# Antibody Fv design against a Luteibacter BrnT family toxin

Target, a BrnT family toxin from Luteibacter (unprefixed residues): MTGPRFEWDDEKARKNLSKHGITFTSAAEVFKDAWVLEEPDDRDYSEHRHIAIGVANRQTLFVVFTPRGESIRLISARKAARHEFTRYWNNRLLHA

Starting Fv (heavy chain H: and light chain L:, each numbered sequentially): VH: QVQLQQSGTELKKPGASVKISCKATGYDFKFYLMEWIKQRPGHGLEWIGEIFAAIGRTNYNENFKGKATFTANTSSNTVYMQLSSLTSEDSAVYYCARVNSSGAMAYWGQGTLVTVSA VL: DIVMTQSQKFMSTSVGDRVSVTCKASQNSDYLVAWYQEKPGQSPKTLIYSNSKRQSGVPDRFTGSASGTDFTLTITNVQSEDLAEYFCQQYGSYPDTFGGGTKLEIK

The two are predicted to dock like this:
């Protein structure tokens, strides 16, 4: 009945809100999106980092996270860039 | 082949509004973001914002909120930008542009000159 | 907002030369940078996107590169038709921002 649990570094969450205007609480809602796109983060060196592109609070977000067993550790969240937004919505509109 | 055709030159007085059209051919325009760019001599290029017609999503540069409004008519493959409360600062060439799959502007309209003078 | 600075407003060159137009971003971020060519009386034309990828139909003498916050458009074997204004743009972080432009002139 419960979804995954979320964790994060409070200082990173504060910096993320200041920089991007996105709370990690709202970013976590991306993982309730049935159409979320998840993949390893090839752009960062971290082998354990993943990205999710999905909708939360009527915004399309790009979320960096690390799976931690039954939990998801949020690392950063921002609005999707143009190519990320287009990738998400084209997939959803074609397959929905 | 992708083509963007914009409406013609506009001469306006301060306080008026103007609506610029950008008609798309050669692709299904509602699945691609359409960008709007302002070019004023001495100020280079400024991004005004964008529209994704399939879901009606607009995104505006903060500097243009309240100034610019985007709409689309999917049956005519046309997007519009309305500029309100015109001042001399709004005198510029305005471009529509479609992005490629990477999100870069790849196809540009021919530009629409808007001149605002008393 | 990310400021894109093209410190050279004018550059002079000759046909056959190699020239580099530079652009510096104000912040270290995940950049997507494009380069545009604007000739008098014409709309901008996209040359390079995603830092180094050439737009379809653009000659291979145009190349883009990135190092940290420094971005470069290199034109080898300059042709007379390359005399234009060149703009960089970042589109990796909203809002998109453009450099002030660099006019390439022939001596």

All structures and effects on binding described here were computed, and none was measured.

## The contacts at L93 and R82

The first mutant was H:F31S+H:E50D. H:F31, in CDR-H1, had rested against L93, and H:E50, in CDR-H2, had formed a salt bridge with R82. In the presence of these mutations, predicted binding appeared greatly diminished relative to the parent sequence, meaning the best design up to that point. The complex could not be modelled reliably. Serine offers little hydrophobic surface and aspartate has a shorter reach than glutamate, so either could have been responsible.

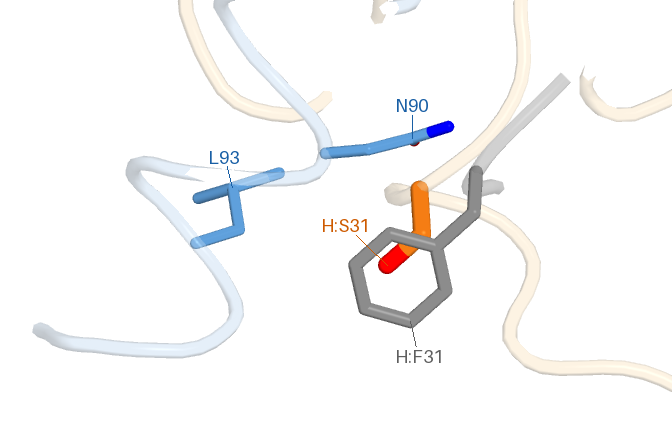
H:F31S near N90 and L93, with the old side chain in gray, the new one in orange and target residues in blue. The close-ups each come from a single predicted structure, whose polar contacts are dashed; only those that persist from model to model count as bonds in the text.

H:F31V+H:I55V+L:D30I+L:Y91H changed residues that had packed on L93, packed on W89, paired with R43 and grazed R82, respectively. For this mutant, binding was expected to be on par with the parent's, and the parent was retained. Both valines kept their hydrophobic partners and L:H91 still grazed R82, while L:I30 had no stable contact. The R43 salt bridge therefore seemed dispensable.

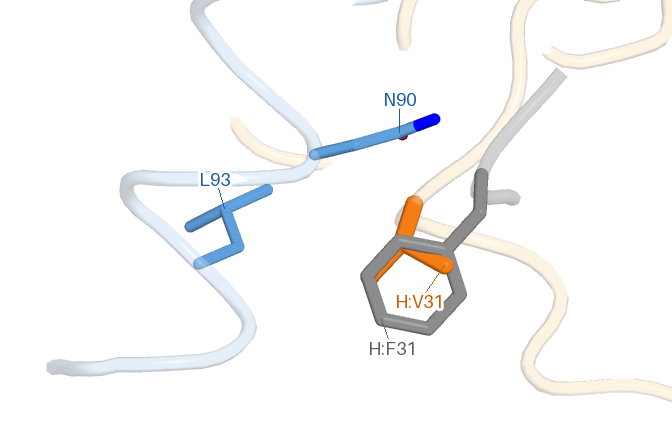
H:F31V beside N90 and L93.

In H:E50N+H:R57K+L:D30L+L:L32I, the original residues had paired with R82, lain against F85, paired with R43 and brushed H83, in that order. According to the prediction, this mutant bound far worse than the parent. No dependable bound structure emerged. Losing the H:E50 charge was a plausible cause, since L:D30 had already been replaced without apparent cost.

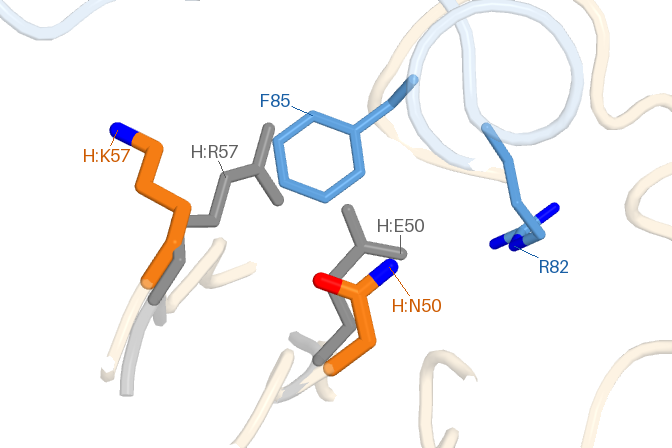
H:R57K and H:E50N with R82 and F85.

H:F31Y+H:R57K+L:Y91E+L:Y94V altered the heavy-chain contacts with L93 and F85, along with CDR-L3, where L:Y91 had skimmed R82 and L:Y94 had packed against it. Predicted binding under these mutations was impaired. H:Y31, H:K57 and L:E91 kept their predecessors' contacts, but L:V94 no longer held on to the target. A tyrosine ring can cover an arginine side chain in a way valine cannot, which may explain the decline.

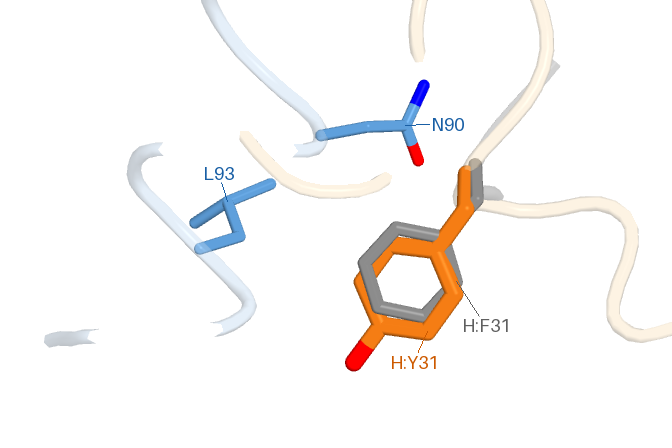
H:F31Y beside N90 and L93.

## The pocket around R82 and its rim at H83

H:S102A removed a CDR-H3 hydroxyl from a residue in only slight contact with H83. In its presence, modelled binding appeared unaffected, and the mutation was not kept. Alanine made the same glancing contact, suggesting that the hydroxyl contributed little.

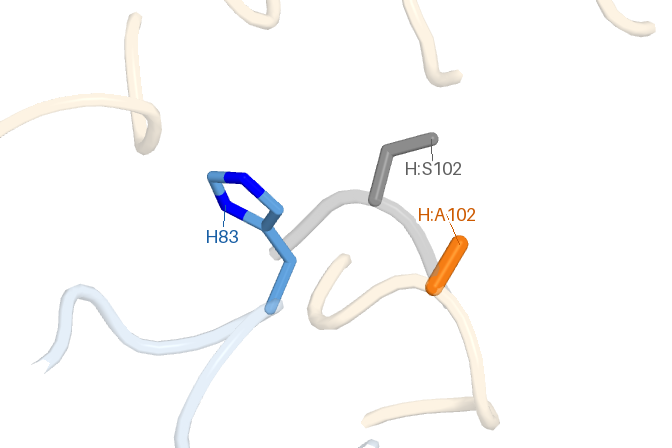
H:S102A next to H83.

H:L33Q+H:E35Q changed CDR-H1, where H:L33 had packed on R82 and F85, and H:E35 had both lain against R82 and formed a salt bridge with it. For this mutant, binding was expected to be weaker than the parent's. H:Q33 stayed on F85 and hydrogen-bonded to T86 but left R82. H:Q35 still packed on R82, with a hydrogen bond in place of the salt bridge. Neutral polar contacts apparently did not compensate for the lost charge and hydrophobic cover.

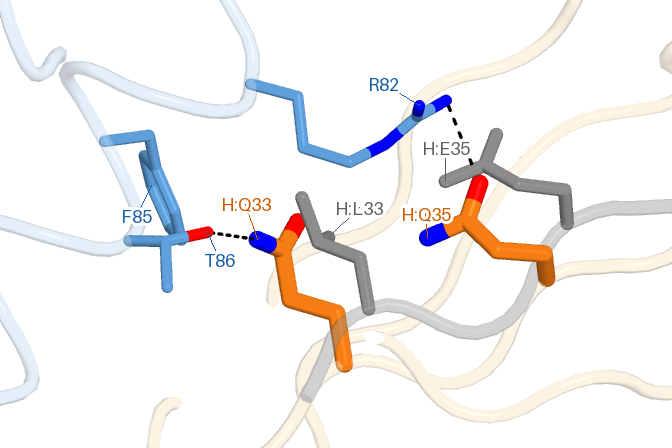
H:L33Q and H:E35Q among R82, F85 and T86.

L:Y94R replaced the CDR-L3 ring that had lain against R82. According to the prediction, this mutant bound worse than the parent. The new arginine hydrogen-bonded to the A80 backbone but placed its positive charge close to R82. Repulsion and lost ring packing probably outweighed the new bond.

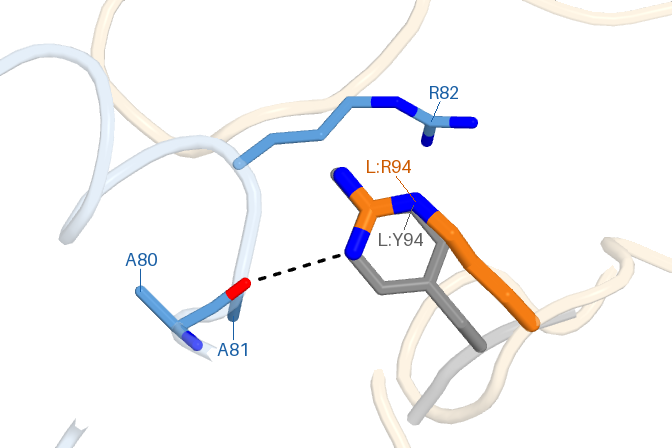
L:Y94R with A80, A81 and R82.

L:D96A removed the CDR-L3 carboxylate that had formed a salt bridge with R82. Predicted binding under this mutation was severely impaired, and the Fv could no longer be placed on the target with confidence. As the only change, it showed how much the modelled complex depended on L:D96. H:E35 and H:E50 were apparently not enough to anchor the arginine without it.

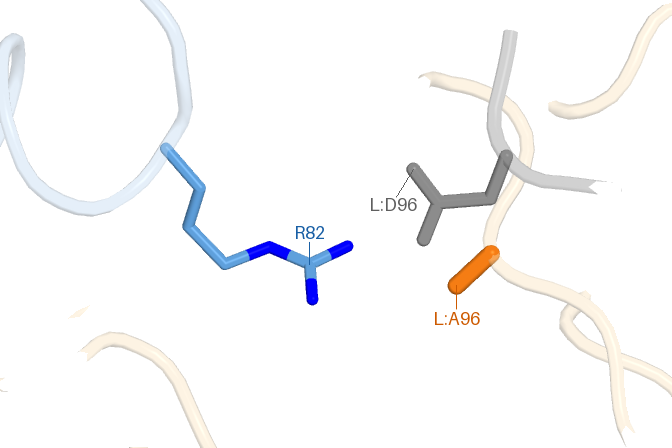
L:D96A and R82.

H:V99T exchanged a CDR-H3 valine that had packed on R82 for a polar residue of similar shape. In its presence, predicted binding appeared enhanced, and this mutant became the parent sequence. H:T99 made only light contact with R82, while H:L33 gained packing on T86. A hydroxyl may have suited the charged surroundings better than a methyl group, though the contacts did not clearly explain the gain.

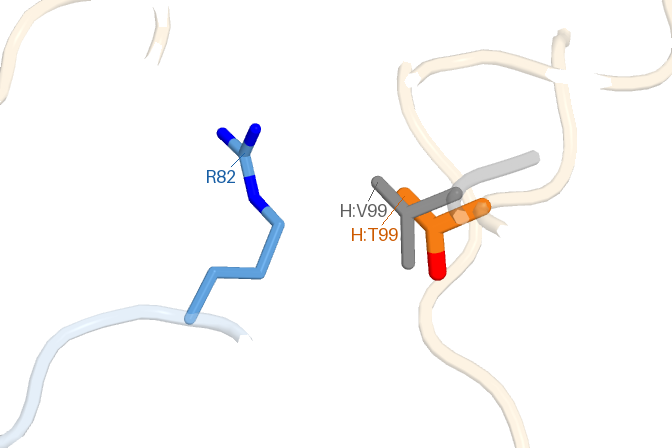
H:V99T beside R82.

## The helix face from H83 to L94

H:R57E+L:L32F reversed the charge of a CDR-H2 residue that had rested on F85 and enlarged a CDR-L1 residue that had brushed H83. For this mutant, binding was expected to be stronger than the parent's, and both mutations were carried forward.

The Fv shifted on the target. H:E57 kept F85, packed on Q59 and T60, and hydrogen-bonded to the side chain and backbone of T60, while L:F32 packed on H83. H:I55 reached R58, and the H:T58 backbone and H:N59 hydrogen-bonded to K79. In exchange, H:F31 left N90, H:L33 left T86 and H:F52 left L93. An acid may have suited the vicinity of R58 and K79 better than arginine, but neither mutation was tested alone.

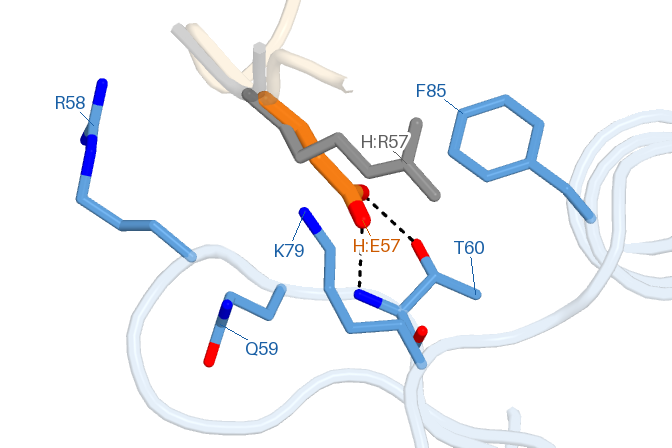
H:R57E with R58, Q59, T60, K79 and F85, mutant and parent superimposed.

Next came H:F31L+H:L33F+H:I55V+H:S101L. In the parent, H:F31 had touched L93, H:L33 had packed on R82 and F85, H:I55 had packed on R58 and W89, and H:S101 in CDR-H3 had made a backbone hydrogen bond to N90. According to the prediction, this mutant bound better, and it became the parent sequence.

H:L31 packed on N90, L93 and L94 and made a backbone hydrogen bond to N90. H:F33 kept R82 and F85, H:V55 lay on F85 and W89, and H:F52 regained L93. H:L101 only skimmed H83, T86 and N90, and H:E57 lost its Q59 packing and T60 hydrogen bonds. Better hydrophobic coverage of the helix probably drove the gain, which could not be assigned to any one mutation.

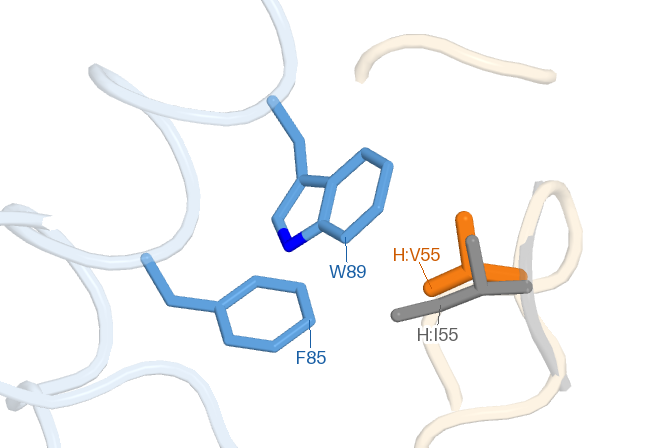
H:I55V with F85 and W89, mutant and parent superimposed.

## The CDR loops facing R82 and F85, and the periphery

H:F33S+H:T99N+H:G103I+L:D96G centred on R82. H:F33 had packed on it and on F85, H:T99 had grazed it, H:G103 had hydrogen-bonded to it through the backbone, and L:D96 had paired with its charge. Predicted binding under these mutations was badly impaired, with no trustworthy model of the complex. Judging from L:D96A, losing the aspartate may have been enough, although removing the ring and adding bulk at the glycine could also have hurt.

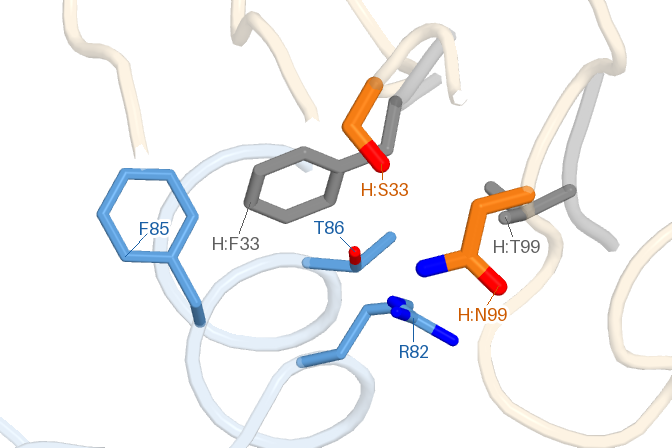
H:F33S and H:T99N with R82, F85 and T86, mutant and parent superimposed.

L:N51A changed a CDR-L2 residue that had no consistent contact with the target. In its presence, modelled binding appeared unaffected, so the parent stayed. The alanine was likewise out of contact. L:F32 picked up packing on H83 in this model, without evident benefit.

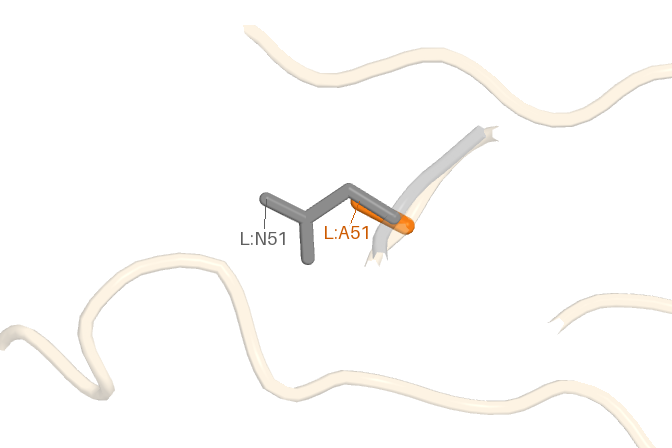
L:N51A, with no target residue near enough to be drawn.

In H:S102V+L:D30S+L:Y94D+L:D96T, the first two residues had lightly touched H83 and R43, respectively, while L:Y94 had packed on R82 and L:D96 had formed a salt bridge with it. For this mutant, binding was expected to be much weaker than the parent's. None of the new residues made a lasting contact, and R82 traded its hydrogen bond with the H:G103 backbone for one with H:T99. An aspartate at L:94 did not substitute for the one at L:96, suggesting that the charge had to be precisely placed.

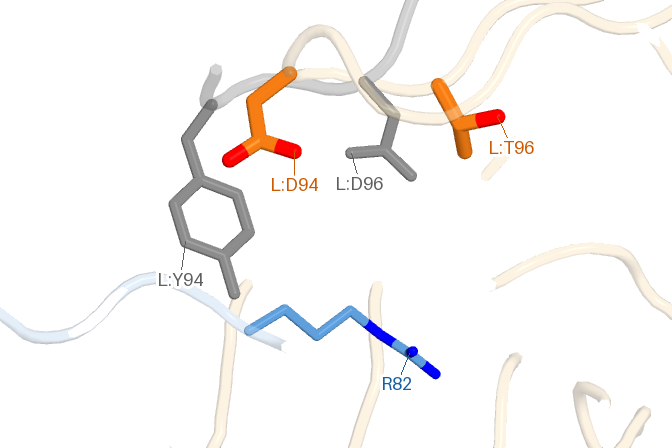
L:Y94D and L:D96T around R82.

H:E35S+H:E50Y+H:F52W+H:E57Q replaced the heavy-chain glutamates paired with R82, the ring spanning F85, W89 and L93, and the glutamate resting on F85. According to the prediction, this mutant bound far worse than the parent. Its position on the target was left uncertain. Stripping acids from around R82 was the likeliest cause, in line with the earlier mutants at H:35 and H:50, and it obscured any effect of the tryptophan.

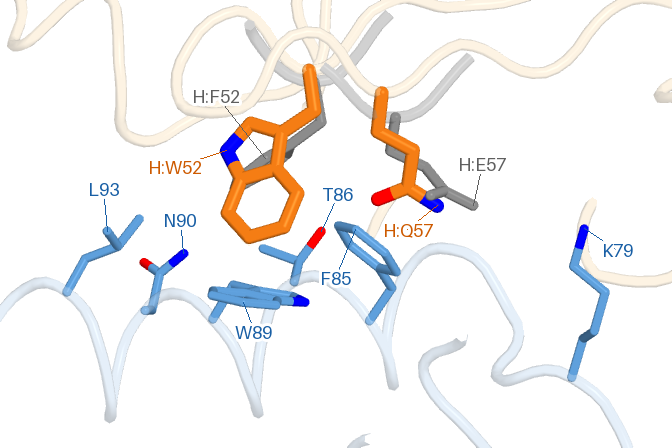
H:F52W and H:E57Q with K79, F85, T86, W89, N90 and L93, mutant and parent superimposed.

H:K30R+H:F33Q changed CDR-H1 residues that had grazed L93 and packed on R82 and F85, respectively. Predicted binding under this pair was strongly impaired. H:R30 still grazed L93, while H:Q33 kept F85 but lost R82. H:L31 lost its packing and hydrogen bond with N90, and H:V55 left F85. H:E57 recovered its Q59 and T60 contacts, which evidently did not make up the difference. Glutamine at H:33 was the probable cause, as it had also lost R82 in H:L33Q+H:E35Q, though it was never tested alone.

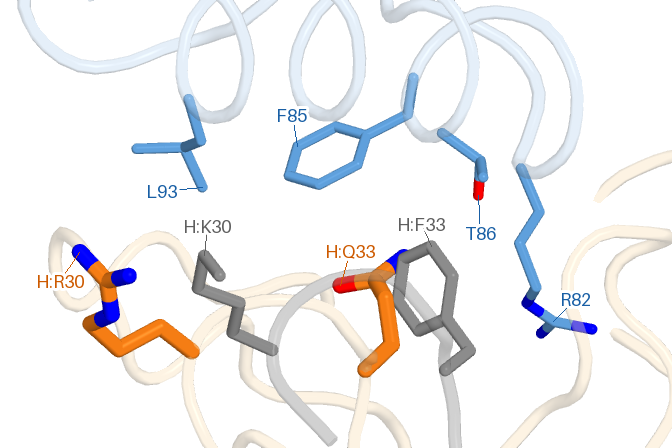
H:F33Q and H:K30R with R82, F85, T86 and L93.

## The interface as a whole

The best design combined H:F31L+H:L33F+H:I55V+H:R57E+H:V99T+H:S101L+L:L32F. Its interface was modelled with confidence, and it was predicted to bind far better than the starting Fv.

Final sequence: VH: QVQLQQSGTELKKPGASVKISCKATGYDFKLYFMEWIKQRPGHGLEWIGEIFAAVGETNYNENFKGKATFTANTSSNTVYMQLSSLTSEDSAVYYCARTNLSGAMAYWGQGTLVTVSA VL: DIVMTQSQKFMSTSVGDRVSVTCKASQNSDYFVAWYQEKPGQSPKTLIYSNSKRQSGVPDRFTGSASGTDFTLTITNVQSEDLAEYFCQQYGSYPDTFGGGTKLEIK

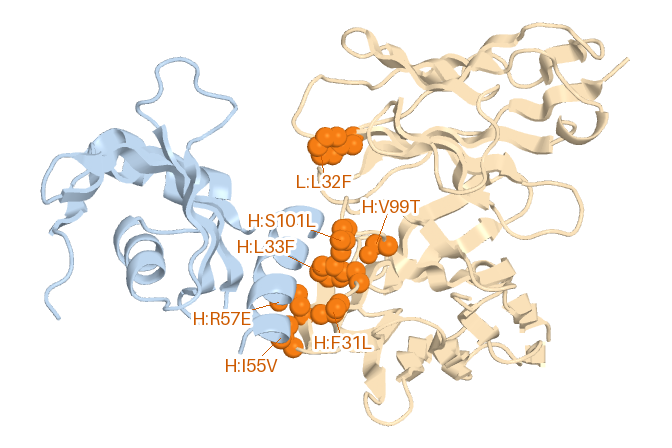
The whole final complex, with the target in pale blue, the Fv in pale orange and side chains that differ from the start as orange spheres.

Above all, the predictions favored an acidic pocket for R82, built from H:E35, H:E50 and L:D96. The evidence was most direct for L:D96, since the glutamates were only changed alongside other residues. Aromatic cover from H:F33 and L:Y94 and a backbone hydrogen bond from H:G103 completed the pocket, with threonine preferred to valine at H:99.

They also favored hydrophobic side chains along the helix: H:L31 against N90, L93 and L94, H:F52 across F85, W89 and L93, and H:V55 on F85 and W89. H:E57, beside F85, arrived in an improved mutant, but its T60 hydrogen bonds appeared optional. So did the L:D30 salt bridge with R43 and the side chains of H:S102 and L:N51.

The changes the predictions argued against were removing, shortening or relocating the acids around R82, placing a positive charge beside it, giving up the ring at L:94, and putting a polar residue at H:33.